# Antibody substitutions against a Streptomyces DUF5133 protein

The target is a DUF5133 domain-containing protein from Streptomyces, possibly just one domain of it. The site combines its N-terminal loop with two helical stretches that mix hydrophobic and charged side chains.

Target sequence: MLLPDKAALARLLTRYRAEERSVLAQPHRAELHRALEDTAYTLCVLMDERTAQAAVRAAERYLGRAGHGPAPERSPARTESGGDRRYSPGGQTR

Starting antibody Fv: VH: QVQLQESGPGLVKPSQTLSLTCSFSGFSLTNSNYAYGWIRQPSGKGLEWLAYIYVDDDKDYNPSLKSRLTISKDTSKNQVSLKITSVTAADTAVYFCARANSINTDYWGQGTLVTVSS VL: DIQMTQSTSSLSASVGDRVTITCRASQRIGLLLAWYQQKPGKAVKLLIYYADILQSGVPSRFSGSGSGTDYTLTISSLQQEDFATYFCQQAAGLPRTFGQGTKLEIK

Backbone model:
Amino acid sequence: MLLPDKAALARLLTRYRAEERSVLAQPHRAELHRALEDTAYTLCVLMDERTAQAAVRAAERYLGRAGHGPAPERSPARTESGGDRRYSPGGQTR
Amino acid sequence: QVQLQESGPGLVKPSQTLSLTCSFSGFSLTNSNYAYGWIRQPSGKGLEWLAYIYVDDDKDYNPSLKSRLTISKDTSKNQVSLKITSVTAADTAVYFCARANSINTDYWGQGTLVTVSS
Amino acid sequence: DIQMTQSTSSLSASVGDRVTITCRASQRIGLLLAWYQQKPGKAVKLLIYYADILQSGVPSRFSGSGSGTDYTLTISSLQQEDFATYFCQQAAGLPRTFGQGTKLEIK
């Protein structure tokens, strides 16, 4: 199982946060909600979580970003080599 | 410089087992960031993912072919191998070995043609 | 299984043209979409991942867009070396599945 590339995941999380702000600023624009939902779905698949909130928290832990975060936290030993730990999508088991 | 080189039999008779080997250079199979595997392309057709193997020896197979596929690796030789049992003409294809991360295949071999013919 | 459809199997264009190649997924795949370039006798080359992120070393005339189920690869000004077959791949599930390819030919 592969862990996500940290740089690409960080860009995805930044995208998610920007889309959240856009939806809050313009809550009637359906295309903004669809963009947020697609980014949320992607995070859920990559982090093997069922909700956007859980996926965001898992991504932040993986990146070492505890809120306004100190220096990056050491990952669990299994992430020493980096990479995506999970290749199986949500909803399918191998 | 990462390079992947397929080696295969060229011609295999129906009902026999097709064996393929991929040799990696410029990269060690002990790197946990990647999966290693095989993708094939029948003539004039699309690409079909076959299998991945991971550093911890976990494996994923295409379910439509799973009963006939075996993937393995030899980290001391820096090689990944695939066997397909009971081949038919439908298994005639160009076979690519590949290195993948969680979201894409970043290195492909050039491919090796295997023809199943009597 | 997630099916990927490229409705156009071949496309004719001239050097300098803007070209758009489309790909549709049978279910939502979010941003988990990659584009590849295939030329005879050469290794397949990754162009785009996460639907719109350009792979390192790929010229900036290539771009990707789309989300949900509908995706496009755009070449803003076609060059001689861009005549090839292009295919998409989903990374939302296993088995990994590919579009059948779009061959870009000289007009």

Antibody residues carry H: or L: for the heavy or light chain and are numbered sequentially along each chain, while target residues have no prefix. All structures and binding effects here are computed, and none has been measured.

In the starting model, the light chain covers the helices. L:R28 lies against Y41, L:L31 against R15, T39 and T42, L:L32 against T42, V45 and L46, and L:Y50 against A8 and L46. L:D52 forms a salt bridge with R15. From the heavy chain, H:Y54 meets M1 and L2.

## R to I at position L:28

This CDR-L1 substitution makes the modelled interaction much weaker, so the starting design remains the running best. The arginine rests against Y41 and shares a backbone hydrogen bond with it. With isoleucine, the antibody cannot be placed reliably on the target. A long, flexible side chain may lie along the tyrosine ring better than a short, branched one, though there are no trustworthy new contacts to check this against.

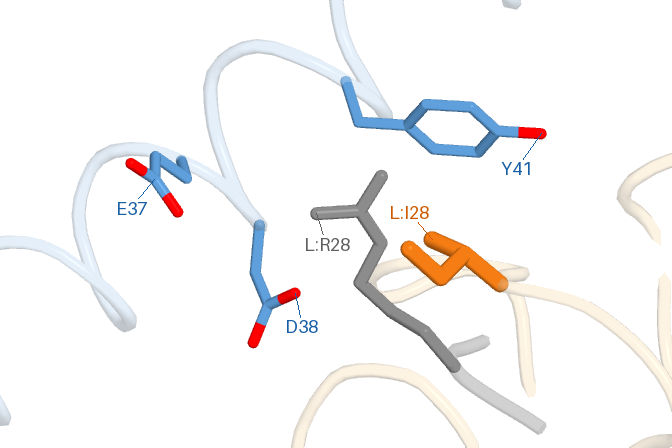
R to I at position L:28, with the old side chain in gray, the new one in orange, and target residues E37, D38 and Y41 in blue. The close-ups each come from a single predicted structure, whose polar contacts are dashed; some don't hold up in repeat predictions, and the text doesn't count them.

## L to F at position L:94

The calculation favors phenylalanine at this CDR-L3 position, and the variant becomes the running best. The leucine only grazes S88 and Q92, and the phenylalanine finds no lasting partner on the target. The antibody shifts, so the larger ring might act through the shape of its own loop, but direct contacts do not explain the gain.

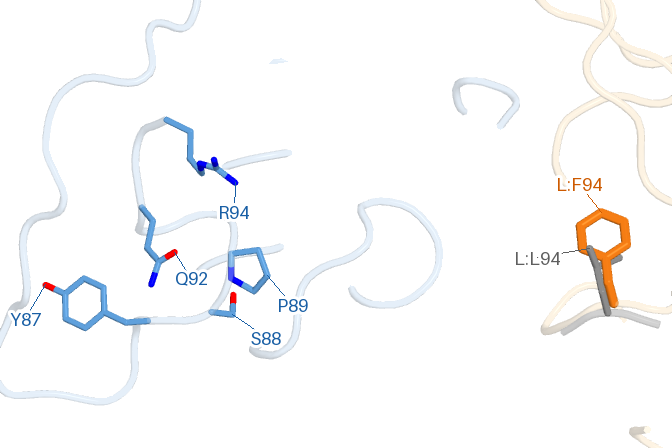
L to F at position L:94, shown with target residues Y87, S88, P89, Q92 and R94.

## D to R at position H:60

Reversing this CDR-H2 charge is predicted to destabilize the complex greatly, and the aspartate stays. Neither side chain holds a contact with the target. The binding position moves, however, and L:R28 loses its backbone hydrogen bond to Y41 while gaining a salt bridge with D38. The cause appears indirect, and a new salt bridge evidently does not guarantee a better prediction.

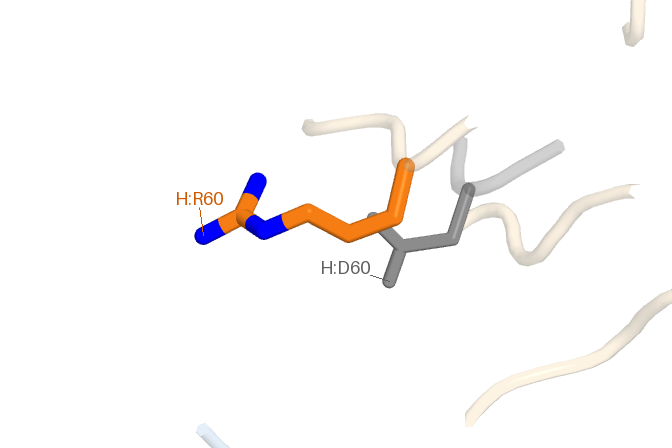
D to R at position H:60, with no target residue near enough to draw.

## Y to W at position H:54

Tryptophan in this part of CDR-H2 is strongly disfavored by the calculation and is dropped. Both rings lie against L2, but the antibody settles differently: L:I53 now meets R11, and the backbone hydrogen bond between L:R28 and Y41 disappears. One reading is that the bulkier indole fits beside L2 only by displacing the rest of the interface.

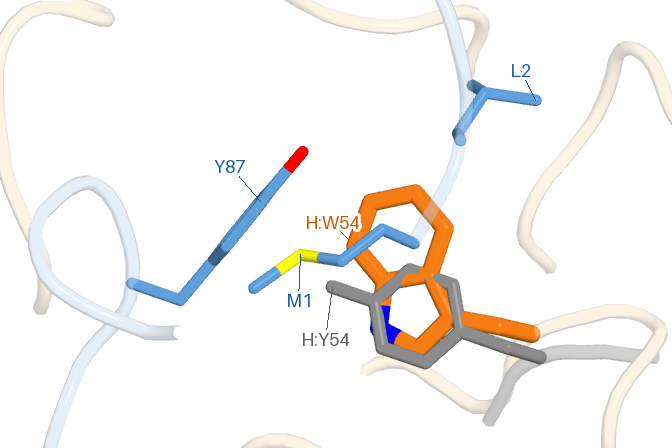
Y to W at position H:54 near target M1, L2 and Y87, with the old binder overlaid on the new pose.

## T to S at position H:30

The modelled interaction is essentially unchanged by this CDR-H1 substitution, and the running best keeps threonine. Neither residue engages the target consistently. Serine retains the hydroxyl and removes a methyl group that seems to have no role at the interface, despite some movement in the pose.

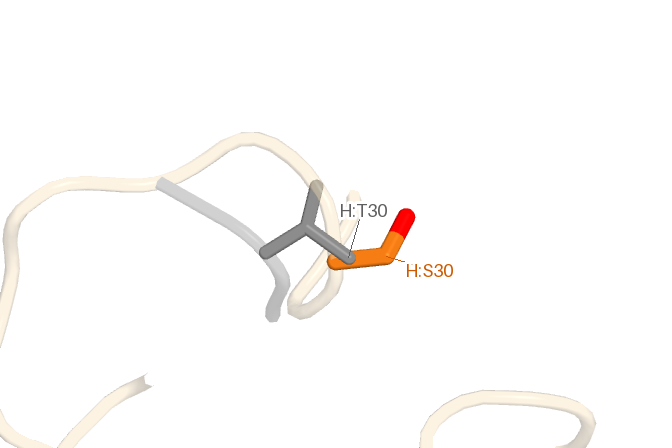
T to S at position H:30, with the old binder overlaid on the new pose and no target residue in range.

## I to E at position L:29

With glutamate at this CDR-L1 position, the modelled interaction gets far weaker, and the variant is set aside. The isoleucine makes only glancing contact with Y41, yet without it no dependable binding arrangement emerges. This position often points inward to support CDR-L1, so a charge here could disturb the loop that presents L:R28 and L:L31.

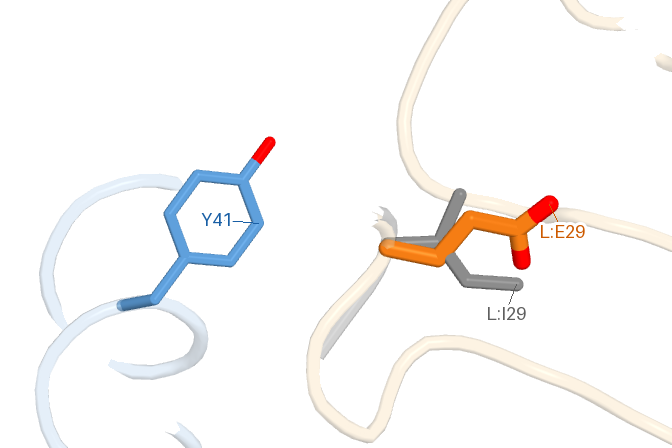
I to E at position L:29 beside target Y41, with the variant overlaid on the earlier pose.

## Y to R at position H:54

Arginine at this CDR-H2 position is predicted to destabilize the complex severely, so tyrosine is retained. Where the tyrosine sits against L2, the arginine reaches M1 and Q92, and the accompanying shift again brings L:I53 to R11. Taken with the tryptophan variant, this suggests that the spot beside L2 suits an aromatic ring of about tyrosine's size.

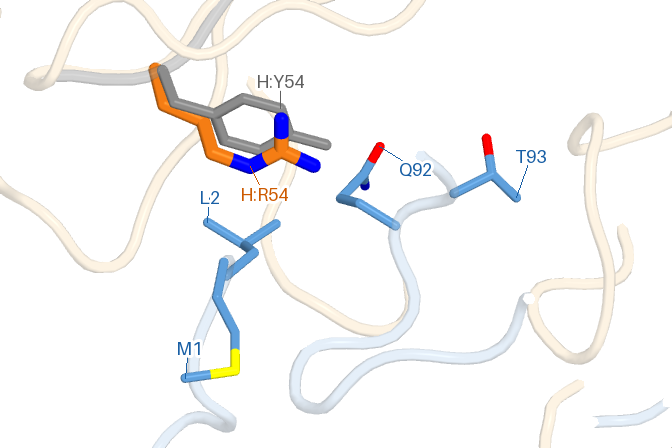
Y to R at position H:54 with target M1, L2, Q92 and T93, the old binder overlaid on the new pose.

## I to L at position L:29

The calculation strongly disfavors this CDR-L1 substitution, and isoleucine stays. Both isomers brush Y41, so the contacts offer no explanation, although the pose moves. Since leucine fares badly as well as glutamate, hydrophobicity alone is not enough. The loop may depend on the particular beta-branched shape of isoleucine.

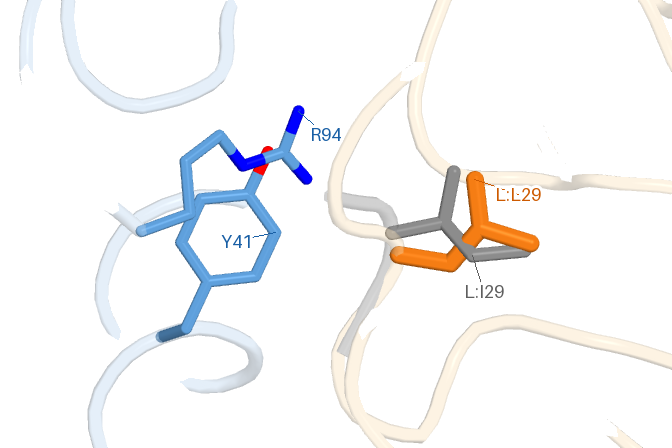
I to L at position L:29 with target Y41 and R94, the old binder overlaid on the new pose.

## N to R at position H:101

This CDR-H3 substitution is predicted to stabilize the complex, and it joins L:F94 in the running best. The asparagine has a marginal contact with L2. Arginine keeps that and also just reaches D5, where a long, positive side chain plausibly complements the carboxylate. The pose adjusts and L:I53 meets R11, but that contact also appears in both disfavored H:54 variants, so it is no sign of improvement by itself.

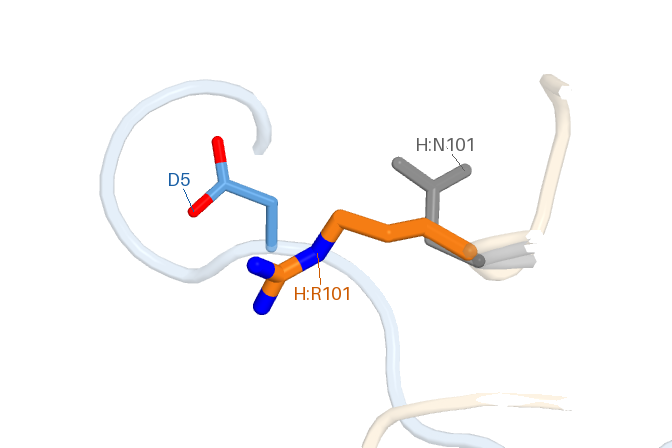
N to R at position H:101 near target D5, with the old binder overlaid on the new pose.

## R to D at position L:28

The modelled interaction gets much weaker with aspartate in this CDR-L1 position, and arginine is kept. The contact with Y41 is lost, the aspartate finds no regular partner, and the antibody adopts a different pose. Repulsion from E37 and D38 may contribute. Neutral isoleucine is also strongly disfavored, though, so the shared problem is more likely the loss of arginine's reach or positive charge.

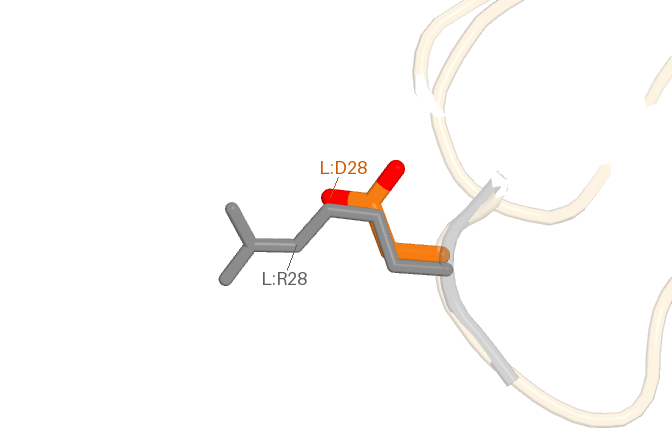
R to D at position L:28, with the old binder overlaid on the new pose and no target residue close enough to show.

## I to F at position L:53

Phenylalanine in CDR-L2 makes the modelled interaction stronger and is carried forward with L:F94 and H:R101. The isoleucine contacts only R11, whereas the ring, after a shift in pose, lies across A8, R11 and L12. These residues share a helical face. A broad, flat side chain probably covers more of the nonpolar surface formed by the alanine, the leucine and the arginine's carbon chain.

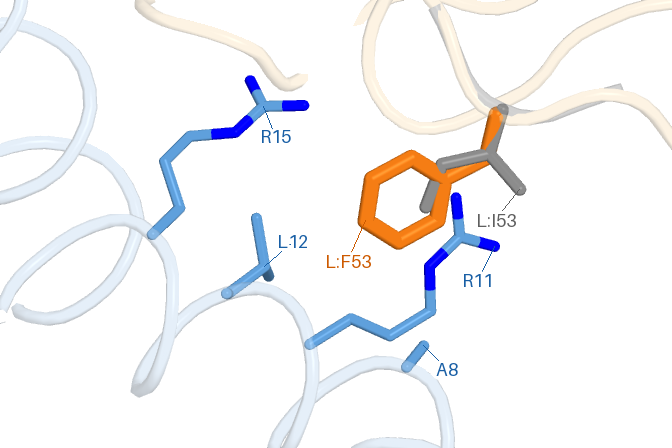
I to F at position L:53, shown with target A8, R11, L12 and R15.

## D to N at position H:58

Removing this CDR-H2 charge leaves predicted stability about where it was, and the running best is unchanged. The aspartate skims M1, while the asparagine has no persistent contact in the adjusted pose. Neither the charge nor that fringe contact seems to matter much.

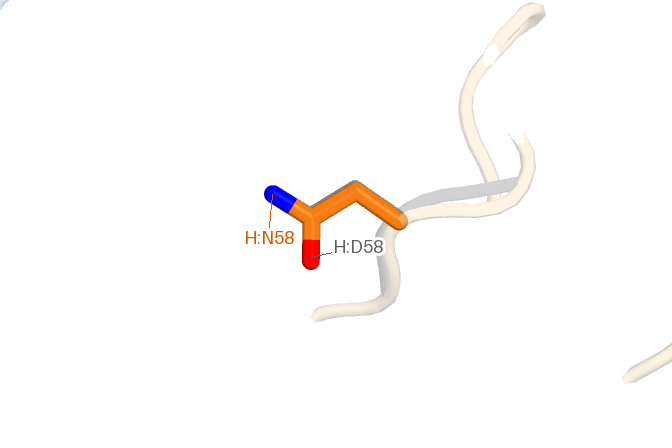
D to N at position H:58, with the old binder overlaid on the new pose and no target residue within drawing distance.

## D to Y at position L:52

The calculation has no clear preference between these residues in CDR-L2, so aspartate stays. Its salt bridge with R15 gives way to a tyrosine ring lying against the same arginine, while the pose moves and L:L31 loses its own contact with R15. Arginine can pair with either a carboxylate or an aromatic ring, and here the gains and losses appear to cancel.

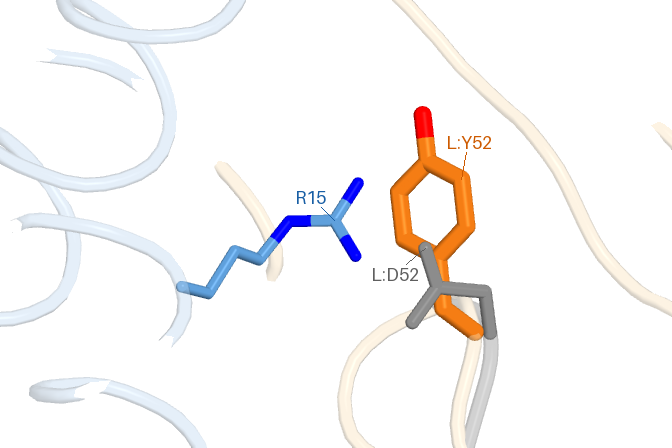
D to Y at position L:52 beside target R15, with the old binder overlaid on the new pose.

## N to D at position H:33

This CDR-H1 substitution is predicted to be roughly neutral and is not adopted. Asparagine and aspartate are similar in shape, and each makes only light contact with L2, even as the antibody shifts. The added charge finds no partner on the target, which may be why it does so little.

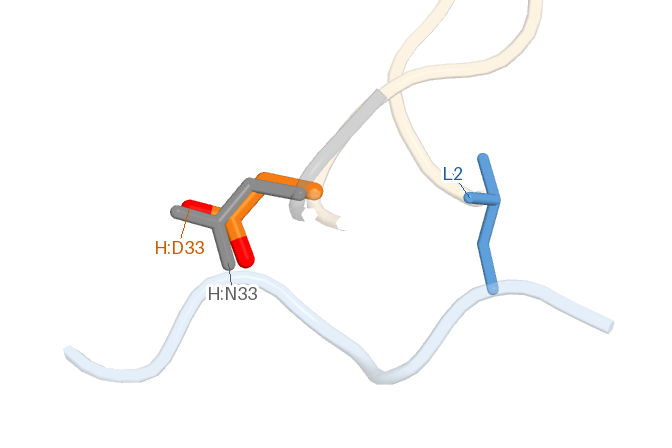
N to D at position H:33, shown with target L2.

## Y to F at position H:34

The modelled interaction holds about level when this CDR-H1 ring loses its hydroxyl, and tyrosine remains. Either ring sits at the edge of L2, suggesting that the hydroxyl is dispensable. The shifted pose gives L:R28 a salt bridge with E37, with no evident net benefit.

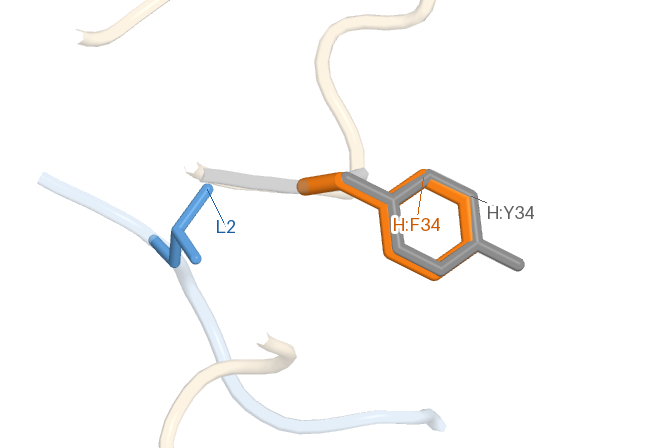
Y to F at position H:34 near target L2, with the old binder overlaid on the new pose.

## F to E at position L:53

Glutamate at this CDR-L2 position is disfavored by the calculation, so the running best keeps phenylalanine. The pose moves and the glutamate forms a salt bridge with R11, but the ring's coverage of A8, R11 and L12 is gone. An exposed ion pair competes with water and may not repay that loss. The results for isoleucine, phenylalanine and glutamate all fit a preference for broad nonpolar contact.

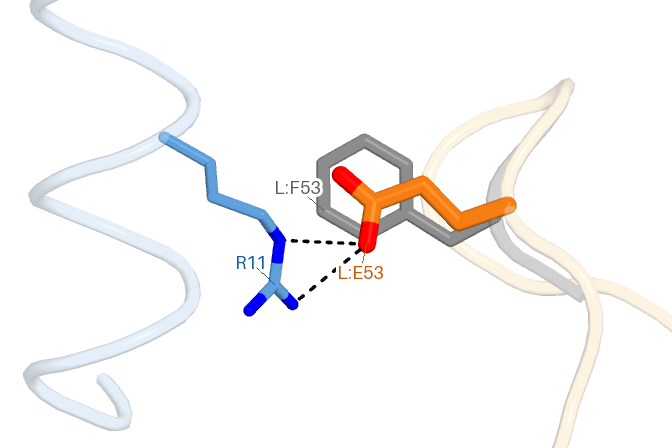
F to E at position L:53 beside target R11, with the old binder overlaid on the new pose.

## L to A at position L:31

Shortening this CDR-L1 side chain is predicted to destabilize the complex, and leucine is retained. The leucine spans both helical stretches, touching R15, D38, T39 and T42. In the shifted pose, alanine keeps only the contact and backbone hydrogen bond with T42. Because that bond survives, the penalty probably comes from the missing side-chain bulk.

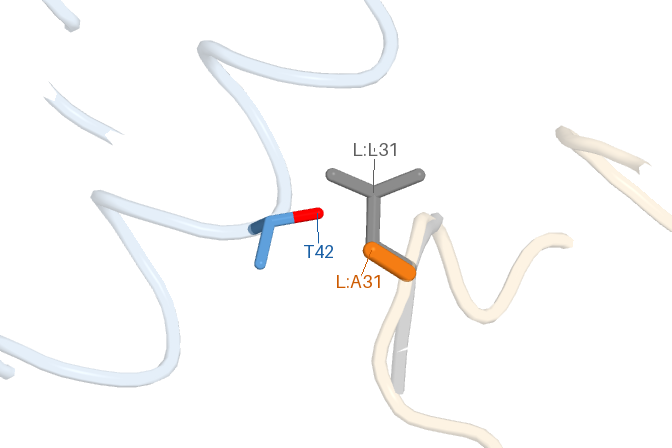
L to A at position L:31 beside target T42, with the old binder overlaid on the new pose.

## S to M at position H:102

Methionine in CDR-H3 makes no clear difference to the modelled interaction, and serine stays. The serine lightly contacts L2, L3, P4 and D5. Methionine settles against L2, P4 and L46, and the shift brings L:R28 against Y87. The contacts do not explain why this brings no gain, although ordering a flexible side chain has a cost that might offset the added packing.

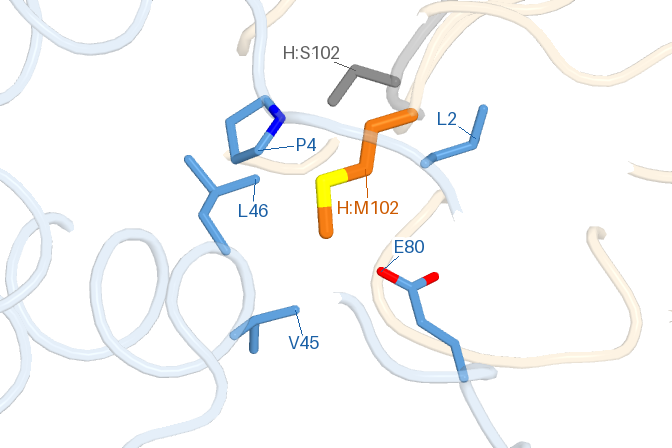
S to M at position H:102 with target L2, P4, V45, L46 and E80, the old binder overlaid on the new pose.

## The design with L:F94, H:R101 and L:F53

The overall best combines L to F at position L:94, N to R at position H:101 and I to F at position L:53.

Final sequence: VH: QVQLQESGPGLVKPSQTLSLTCSFSGFSLTNSNYAYGWIRQPSGKGLEWLAYIYVDDDKDYNPSLKSRLTISKDTSKNQVSLKITSVTAADTAVYFCARARSINTDYWGQGTLVTVSS VL: DIQMTQSTSSLSASVGDRVTITCRASQRIGLLLAWYQQKPGKAVKLLIYYADFLQSGVPSRFSGSGSGTDYTLTISSLQQEDFATYFCQQAAGFPRTFGQGTKLEIK

The calculation favors it over the starting design by a large margin, and its interface is predicted with confidence. In this model H:R101 forms a salt bridge with D5, a firmer contact than when it was introduced, and H:A35 lies against L2 alongside H:Y54.

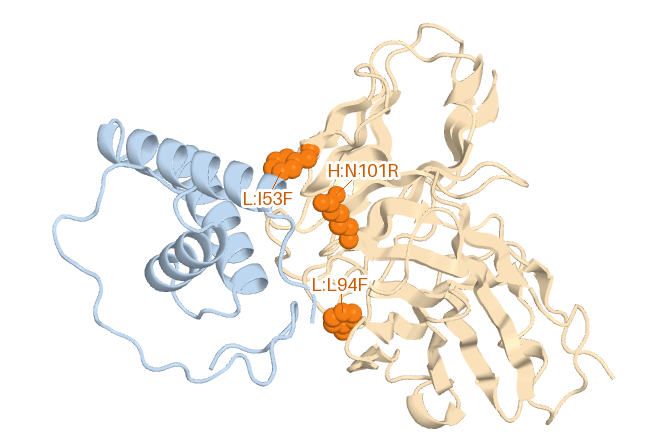
The whole final complex, with the target in pale blue, the binder in pale orange, and side chains that differ from the start as orange spheres.

## What this target wants from a binder

The predictions favor a light chain that covers the helices with well-fitted nonpolar side chains: leucine at L:31 between R15 and T42, and an aromatic ring at L:53 across A8, R11 and L12. L:L32 and L:Y50 extend that surface to V45 and L46, although no variant tests them. Near Y41, the preference is for arginine at L:28 with isoleucine at L:29. R15 accepts either aspartate or tyrosine at L:52.

At the target's N-terminus, the predictions favor tyrosine at H:54 against M1 and L2, and a long, positive side chain at H:101 facing D5. Phenylalanine at L:94 and aspartate at H:60 are also preferred to the alternatives tried, for reasons that direct contacts do not reveal. Conservative substitutions at H:30, H:33, H:34 and H:58 make little predicted difference, as does methionine at H:102.

The calculation argues against shortening L:R28 or L:L31, replacing L:I29 even with its isomer, putting tryptophan or arginine at H:54, reversing the charge at H:60, and trading the ring at L:53 for a salt bridge.